User: The target is a PadR family transcriptional regulator from unclassified Theionarchaea, and the binder is a nanobody.

Target sequence: MRNEETGGDPKFEKNLISGIISLILLAITEKSKEPLYGYRIWKEMEARENGKVSLKQGTIYPVLRTLQKEGLLESEIRASESGPARKYYWITAKGKGTLKIWKESWYNTRDFVESILGGETHE

Starting nanobody: QVQLVESGGGSVQAGGSLRLSCAASGNTDDIQTMGWFRQGPGKEREGVASILLDDGYTYYTDSVKGRFTISQDNAKNTIYLQMNSLKPEDTAMYFCAGLPEEMVASLRASDYDYWGRGTQVTVSS

Computed backbone of the complex, before any changes:
Amino acid sequence: MRNEETGGDPKFEKNLISGIISLILLAITEKSKEPLYGYRIWKEMEARENGKVSLKQGTIYPVLRTLQKEGLLESEIRASESGPARKYYWITAKGKGTLKIWKESWYNTRDFVESILGGETHE
Amino acid sequence: QVQLVESGGGSVQAGGSLRLSCAASGNTDDIQTMGWFRQGPGKEREGVASILLDDGYTYYTDSVKGRFTISQDNAKNTIYLQMNSLKPEDTAMYFCAGLPEEMVASLRASDYDYWGRGTQVTVSS
């Protein structure tokens, strides 16, 4: 097991991503052409991490269920042709509107953080 | 890490009832679906019932449908198997199992990552 060889601060990085995980998951569902089950959503997120931040698969399910409970996602149990049925998620109209607002909040937060950090040289 | 511990097994006359419990502890966020399996003497382990923990959606193998009920507690750390109208062919070691995906109707043992040690159920005629 050699999964934490990045040289950074994994605890800090995990905390940072965890603070925006709802935005990430909602955005993944919005970009998808079809409903996704949780493992596929997690694989989409994992593929974009490039090994820098690793969240456990189990971390996403409480977040997905909260997004559903808030009406930002809908879900349905659907049969698979080759296996057991799974719970699939897709973004709602409310979810799309919320995502637009959250994106603006993210961009404003990003700009604020950069304004504080901007006098330092990143090595 | 996840630990699953079964209890409630024992001996009972045909027609009787038993209630099995399985308590999950440790990193339970890694479990989204739980199920009961059983293995009789000289037989392959077979699925009995499964439950999707958050939704409460259940599935049963045909031979126990109408007689067995899988359920969960409010905290969703414990599942139960209420076994009514027991038959000698229900005699088996019963195992609790868990898997990290929201998979419904999964009664294939190969889908499950976490396993308990089992509890014996013996039904005499």

What is the site like?

Advisor: It spans target helices carrying Tyr39, Tyr61, Pro62 and Arg65, strands carrying Ile77, Arg86, Lys87 and Tyr89, and a loop with Pro84 and Ala85. None of these binders has been made or assayed; all structures and outcomes are computed. Swaps always refer to the binder, and numbering runs sequentially along each chain, without an antibody scheme.

User: Is E102Y/V104W tolerated without loss of affinity?

Advisor: In CDR3, Glu102 forms a salt bridge with target Arg65, packs against Tyr61, and hydrogen-bonds to Tyr89 and the Lys87 backbone. Binder Val104 touches target Ile77 and pairs backbones with Ala85. No, predicted affinity falls sharply, and no reliable pose emerges. These positions may lack room for large rings, though the swaps cannot be judged separately.

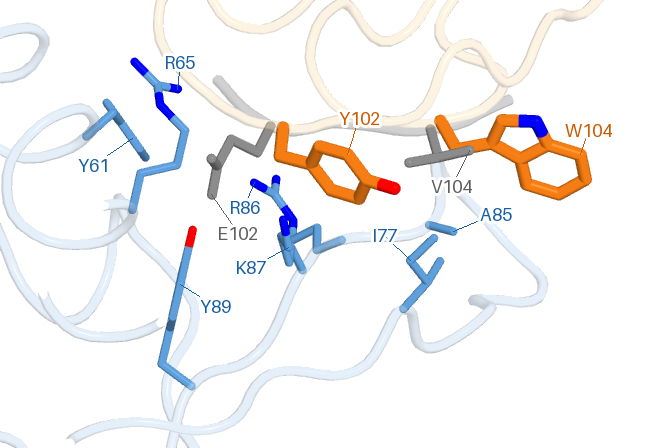
E102Y/V104W near target Tyr61, Arg65, Ile77 and Lys87, with old side chains gray, new ones orange and target residues blue. Here and below, any dashes link polar atoms that lie close in one sampled model; the text follows the consensus of the predictions, so the two can differ.

User: If we introduce L52N, should we expect the binder to improve?

Advisor: Leu52, in CDR2, only grazes target Ile77. No, expect a steep decline. The mutant cannot be placed with confidence. So light a contact hardly explains this; perhaps leucine's hydrophobic bulk supports the loop.

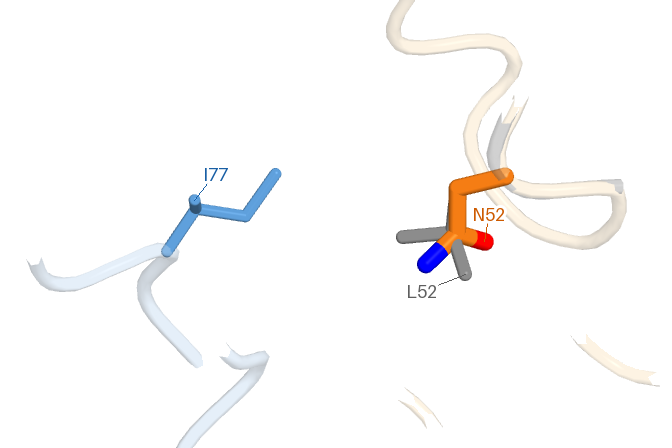
L52N overlaid on the earlier pose, beside target Ile77.

User: Does the nanobody bind better with D55R/P100Y/S106T?

Advisor: Asp55 pairs with target Lys87, Pro100 brushes target Gln57 and Tyr61, and Ser106 rests on target Pro84. No, modelled binding is far worse, and the pose is uncertain. Arginine facing a positive lysine is one plausible cause.

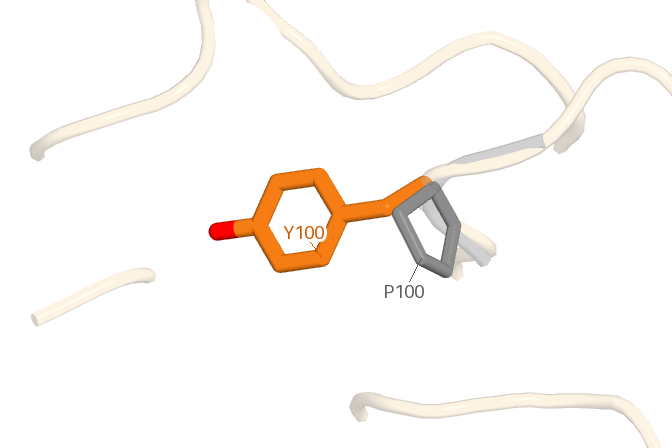
P100Y overlaid on the earlier pose, with no target residue close enough to draw.

User: Assuming L52N/Y57L were built, would it beat the parent, our best design so far?

Advisor: Both CDR2 residues meet target Ile77, Tyr57 more fully than Leu52. Probably not; it is predicted to fall far short, with no dependable pose. L52N does that alone, so this says little about leucine at binder position 57.

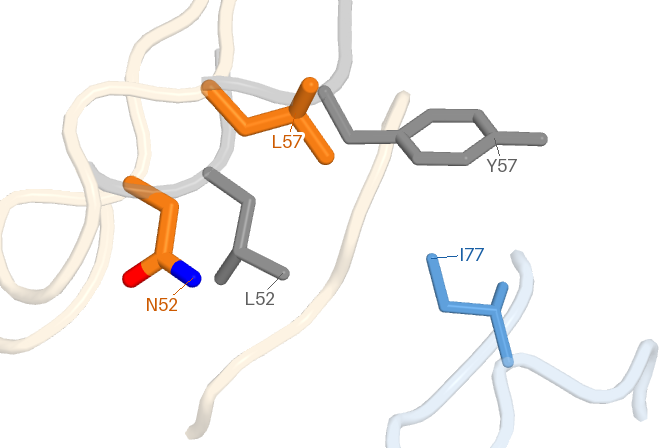
L52N/Y57L beside target Ile77.

User: Tell me if Q32K/S106D compromises binding.

Advisor: Gln32, in CDR1, lies against target Tyr61 and hydrogen-bonds to Arg65, while Ser106 contacts target Pro84. Yes, predicted binding is badly compromised, and the geometry is unresolved. Lysine might repel the arginine, or aspartate might be costly to bury against proline.

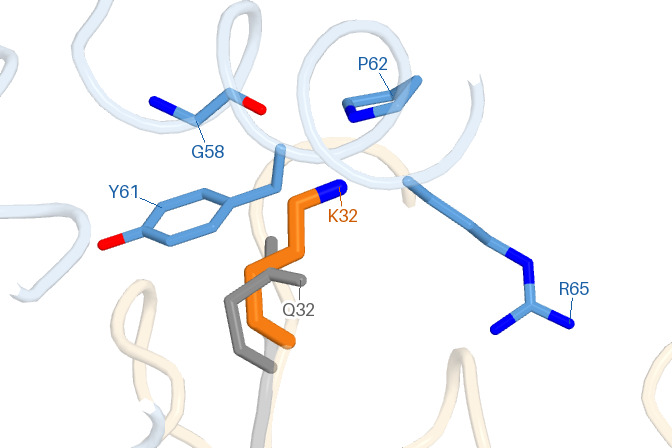
Q32K among target Gly58, Tyr61, Pro62 and Arg65.

User: True or false: S106A strengthens binding.

Advisor: Ser106, in CDR3, sits against target Pro84. True, predicted binding improves, and this mutant becomes the parent. Alanine makes no lasting target contact here, so the contacts do not explain the gain. Shedding a hydroxyl near a nonpolar ring may help.

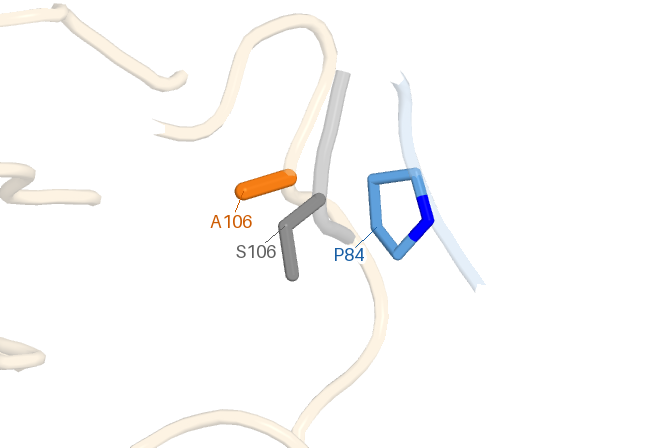
S106A beside target Pro84.

User: Is D29F/Y57I/A105G tolerated without loss of affinity?

Advisor: Asp29, in CDR1, skims target Gly58, Tyr57 leans on target Ile77, and Ala105, in CDR3, just reaches target Pro84. Yes, and predicted affinity even improves, so all three swaps carry forward. Phe29 settles against target Pro62, while Ile57 and Gly105 keep their predecessors' contacts. An aromatic ring suits proline's nonpolar surface, but no single swap can take the credit.

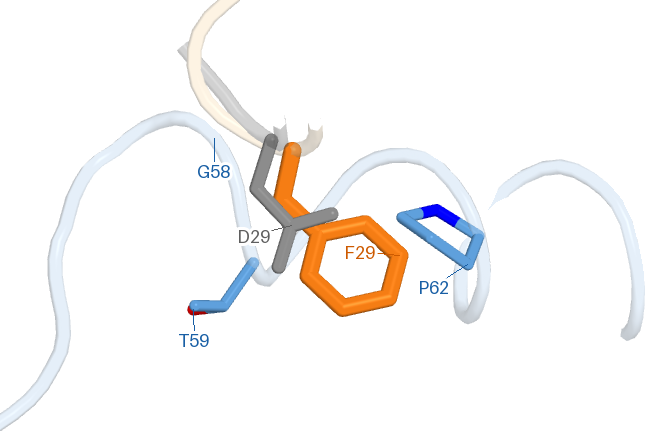
D29F near target Gly58, Thr59 and Pro62.

User: Should we expect an improvement from N27W/E101I?

Advisor: Asn27, in CDR1, brushes target Lys56. Glu101, in CDR3, lies against target Tyr39 and forms a salt bridge with Arg86. No, expect a large decline. Trp27 covers target Lys56 and Thr59, and Ile101 meets target Tyr39 and Tyr61. However, the salt bridge disappears, as does binder Glu102's backbone hydrogen bond to target Lys87, suggesting that CDR3 sits less well.

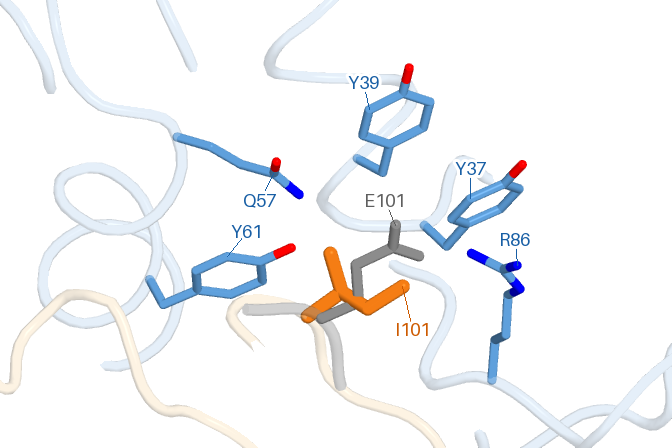
E101I among target Tyr39, Gln57, Tyr61 and Arg86.

User: Is binding better with D30Y/E101D/G105R?

Advisor: Asp30 lightly touches target Lys56 and Gly58, Glu101 engages target Tyr39 and Arg86, and Gly105 skims target Pro84. No, it is predicted to be worse. Tyr30 packs against target Lys56, Gly58 and Thr59, while Arg105 makes only glancing contacts. Asp101 trades glutamate's partners for a hydrogen bond to target Gln57, perhaps because its reach is shorter.

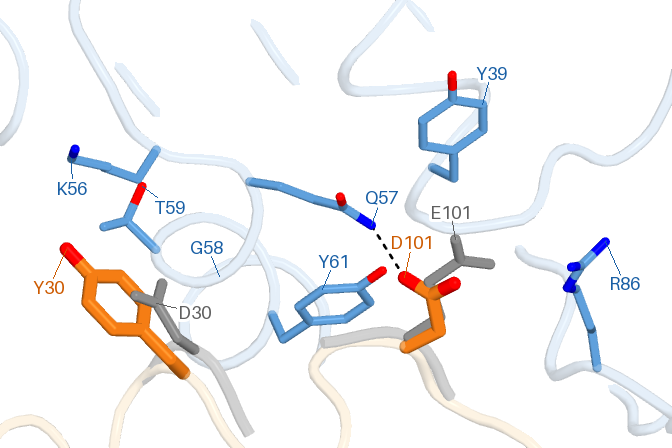
D30Y/E101D near target Tyr39, Lys56, Gln57 and Arg86.

User: If the I57D mutant were built, would it beat the parent?

Advisor: Binder Ile57 rests against target Ile77. Probably not; it falls far short in the prediction, without a trustworthy pose. Tyrosine and isoleucine both offer nonpolar surface here, which a small, charged aspartate probably cannot replace.

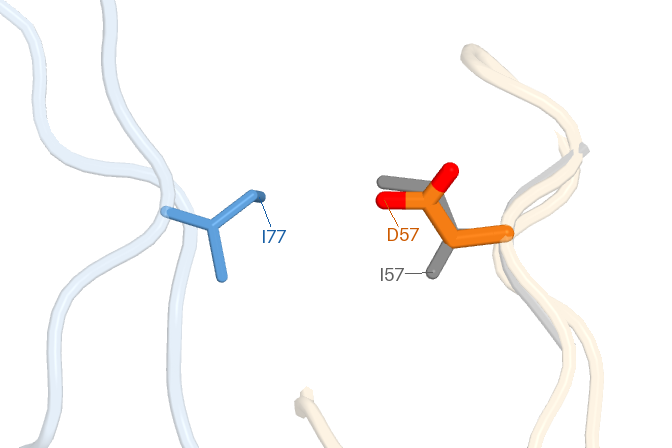
I57D overlaid on the parent's pose, beside target Ile77.

User: Tell me whether D30S compromises binding.

Advisor: Asp30, in CDR1, has only faint contact with target Lys56 and Gly58. No, predicted binding is about the same, and the parent stays. Ser30 still grazes target Gly58, binder Ala106 gains contact with target Pro84, and binder Phe29 leaves target Pro62. This peripheral charge seems dispensable.

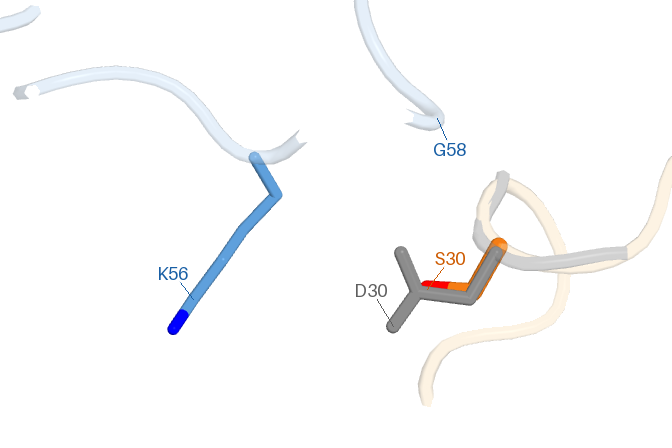
D30S beside target Lys56 and Gly58.

User: True or false: R108N strengthens binding.

Advisor: Arg108, in CDR3, just reaches target Gly83 and Pro84. False; computed binding is essentially unchanged, and the swap is not kept. Asparagine has no persistent target contact, so the arginine's light touch probably contributes little.

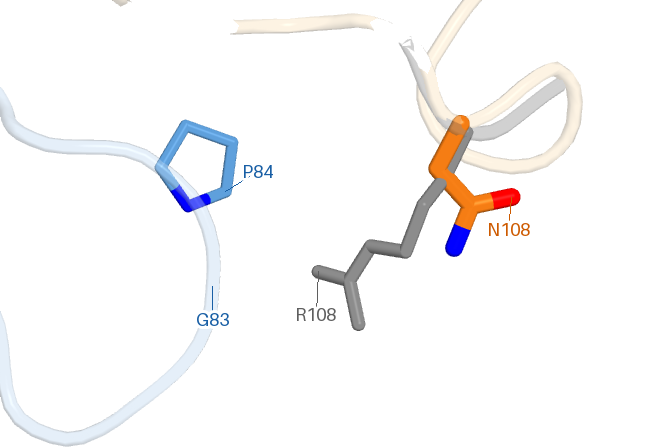
R108N near target Gly83 and Pro84.

User: Can the binder take Q32F without losing affinity?

Advisor: Gln32 contacts target Tyr61 and hydrogen-bonds to Arg65. No, predicted affinity drops. Phe32 packs against target Gly58, Tyr61 and Pro62, but its ring cannot make that bond. Binder Phe29 loses target Pro62, and binder Asp54 stops packing against target Arg65. New polar contacts elsewhere, to target Arg65 and Gln57, apparently fail to compensate.

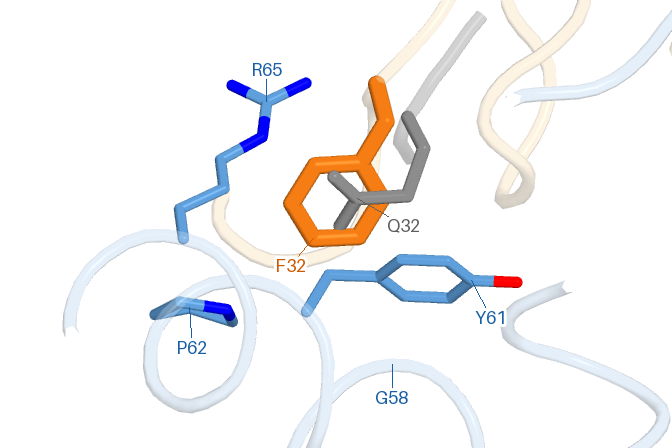
Q32F among target Gly58, Tyr61, Pro62 and Arg65.

User: If we introduce F29Y/D55Y, should the binder improve?

Advisor: Phe29 sits on target Pro62, and Asp55 forms a salt bridge with target Lys87. No, expect much weaker binding. Tyr29 shifts to target Thr59, while Tyr55 touches target Arg65 and hydrogen-bonds to Lys87. Binder Glu101 also exchanges its bridge to target Arg86 for hydrogen bonds elsewhere. Neutral contacts may be poor substitutes for charge pairing on this basic surface.

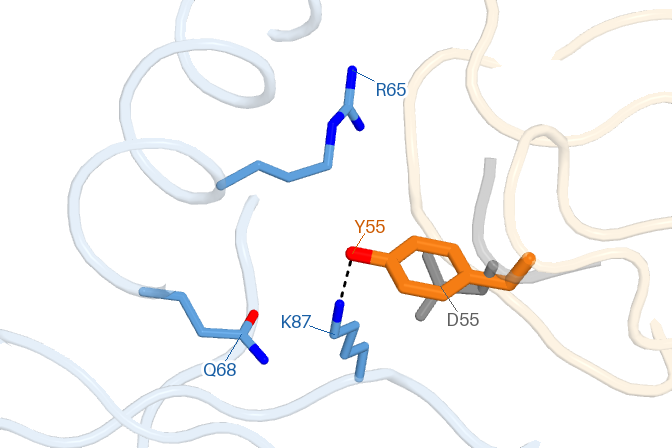
D55Y near target Arg65, Gln68 and Lys87.

User: Does the nanobody bind better with G56R/M103L?

Advisor: Gly56, in CDR2, has no stable target contact, and Met103, in CDR3, lies against target Pro84. Yes, modelled binding is better, making this the parent. Leu103 contacts both target Pro84 and Arg86, and binder Ala106 now meets that proline too. Branched leucine may fit more snugly, although binder Arg56, with no regular partner on the target, could contribute indirectly.

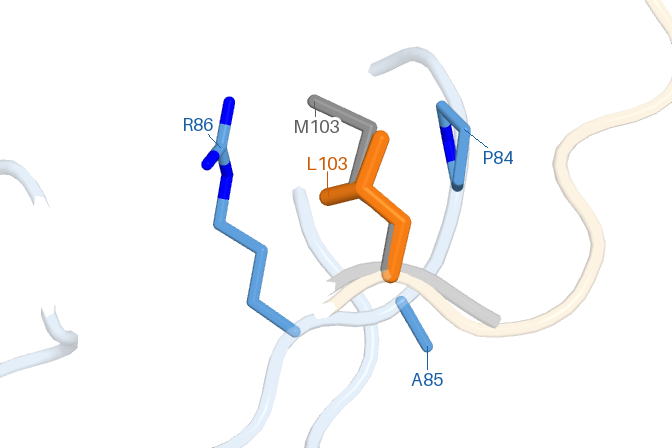
M103L beside target Pro84, Ala85 and Arg86.

User: Assuming L52D/L103F were built, would it outdo the parent?

Advisor: Leu52 brushes target Ile77, and Leu103 rests on target Pro84 and Arg86. Probably not; predicted binding is far weaker. Phe103 keeps both partners, but Asp52 loses touch with the target, and binder Asp55 no longer packs against target Lys87. Given L52N, a disturbed CDR2 is the likelier cause, though phenylalanine is not cleared.

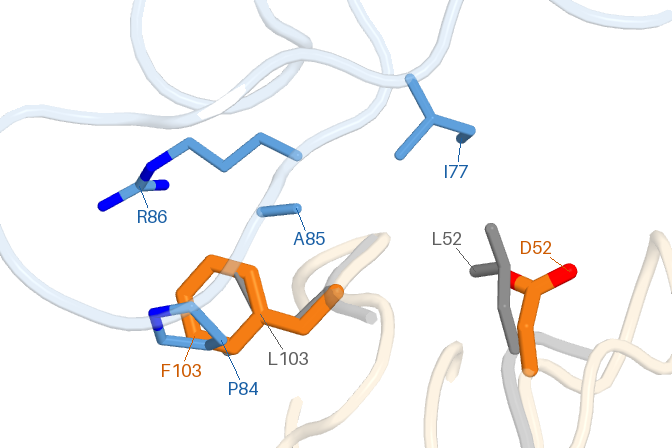
L52D/L103F near target Ile77, Pro84, Ala85 and Arg86.

User: Tell me if F29L/E101F compromises binding.

Advisor: In this parent, Phe29 contacts target Gly58 and Pro62, and Glu101 pairs with target Arg86. No, predicted binding holds about level, and the parent stays. Leu29 keeps both contacts and adds target Thr59. Phe101 lies against target Tyr39 and Gln57, and binder Pro100's backbone hydrogen-bonds to that glutamine. The salt bridge thus seems replaceable when other contacts compensate.

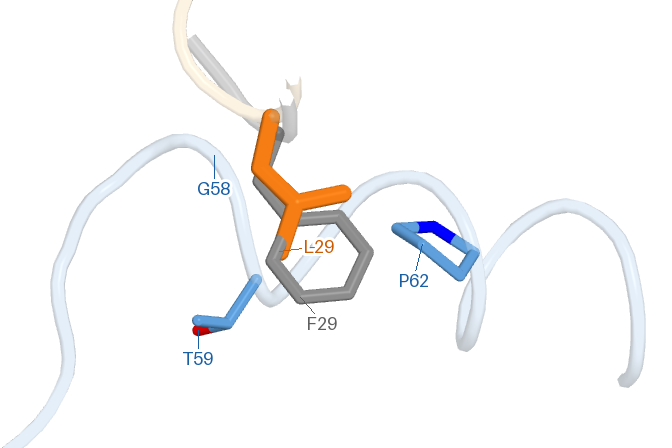
F29L near target Gly58, Thr59 and Pro62.

User: True or false: L52A/D55E strengthens binding.

Advisor: Leu52 grazes target Ile77, and Asp55 pairs with target Lys87. False; predicted binding gets much weaker. Glu55 keeps the salt bridge and reaches target Ile77, but binder Ala52 and Ile57 both lose that residue, and binder Glu102 loses target Tyr61. Leucine again looks like a structural support, though the longer acid may share the blame.

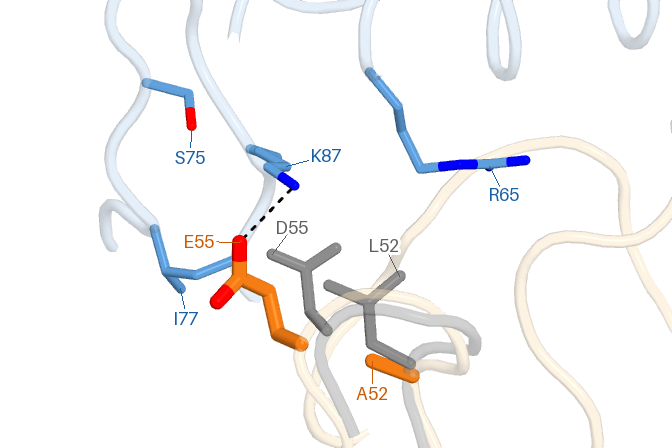
L52A/D55E near target Arg65, Ser75, Ile77 and Lys87.

User: Which design comes out best overall?

Advisor: The one carrying D29F/G56R/Y57I/M103L/A105G/S106A, which has a confidently modelled interface and is predicted to bind far better than the start.

Its sequence: QVQLVESGGGSVQAGGSLRLSCAASGNTFDIQTMGWFRQGPGKEREGVASILLDDRITYYTDSVKGRFTISQDNAKNTIYLQMNSLKPEDTAMYFCAGLPEELVGALRASDYDYWGRGTQVTVSS

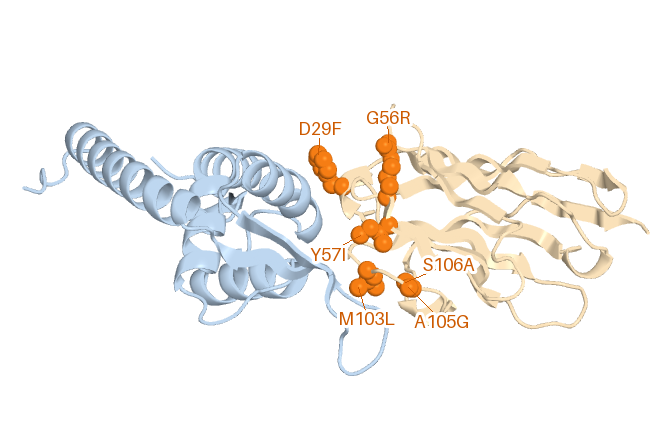
The whole final complex, with the target pale blue, the binder pale orange and side chains that differ from the start as orange spheres.

User: What does this target want from a binder?

Advisor: The predictions favor acids facing its basic residues: binder Asp54 and Glu102 at target Arg65, and binder Asp55 at target Lys87. Binder Gln32 adds a hydrogen bond to that arginine, while Glu102 and Val104 in CDR3 pair backbones with target Lys87 and Ala85. Binder position 101 takes glutamate or, alongside Leu29, phenylalanine.

Around this core, they favor nonpolar binder side chains: phenylalanine or leucine at 29 against target Pro62, isoleucine at 57 against target Ile77, and leucine at 103 with small residues at 105 and 106 near target Pro84. Several of these preferences rest on combined swaps.

They argue against replacing binder Leu52, however slight its contact, and against aspartate at 57 or phenylalanine at 32. Less certainly, they disfavor removing the acid at 55 or putting large rings at both 102 and 104. Extra contacts often bring no predicted gain when existing ones are lost in exchange.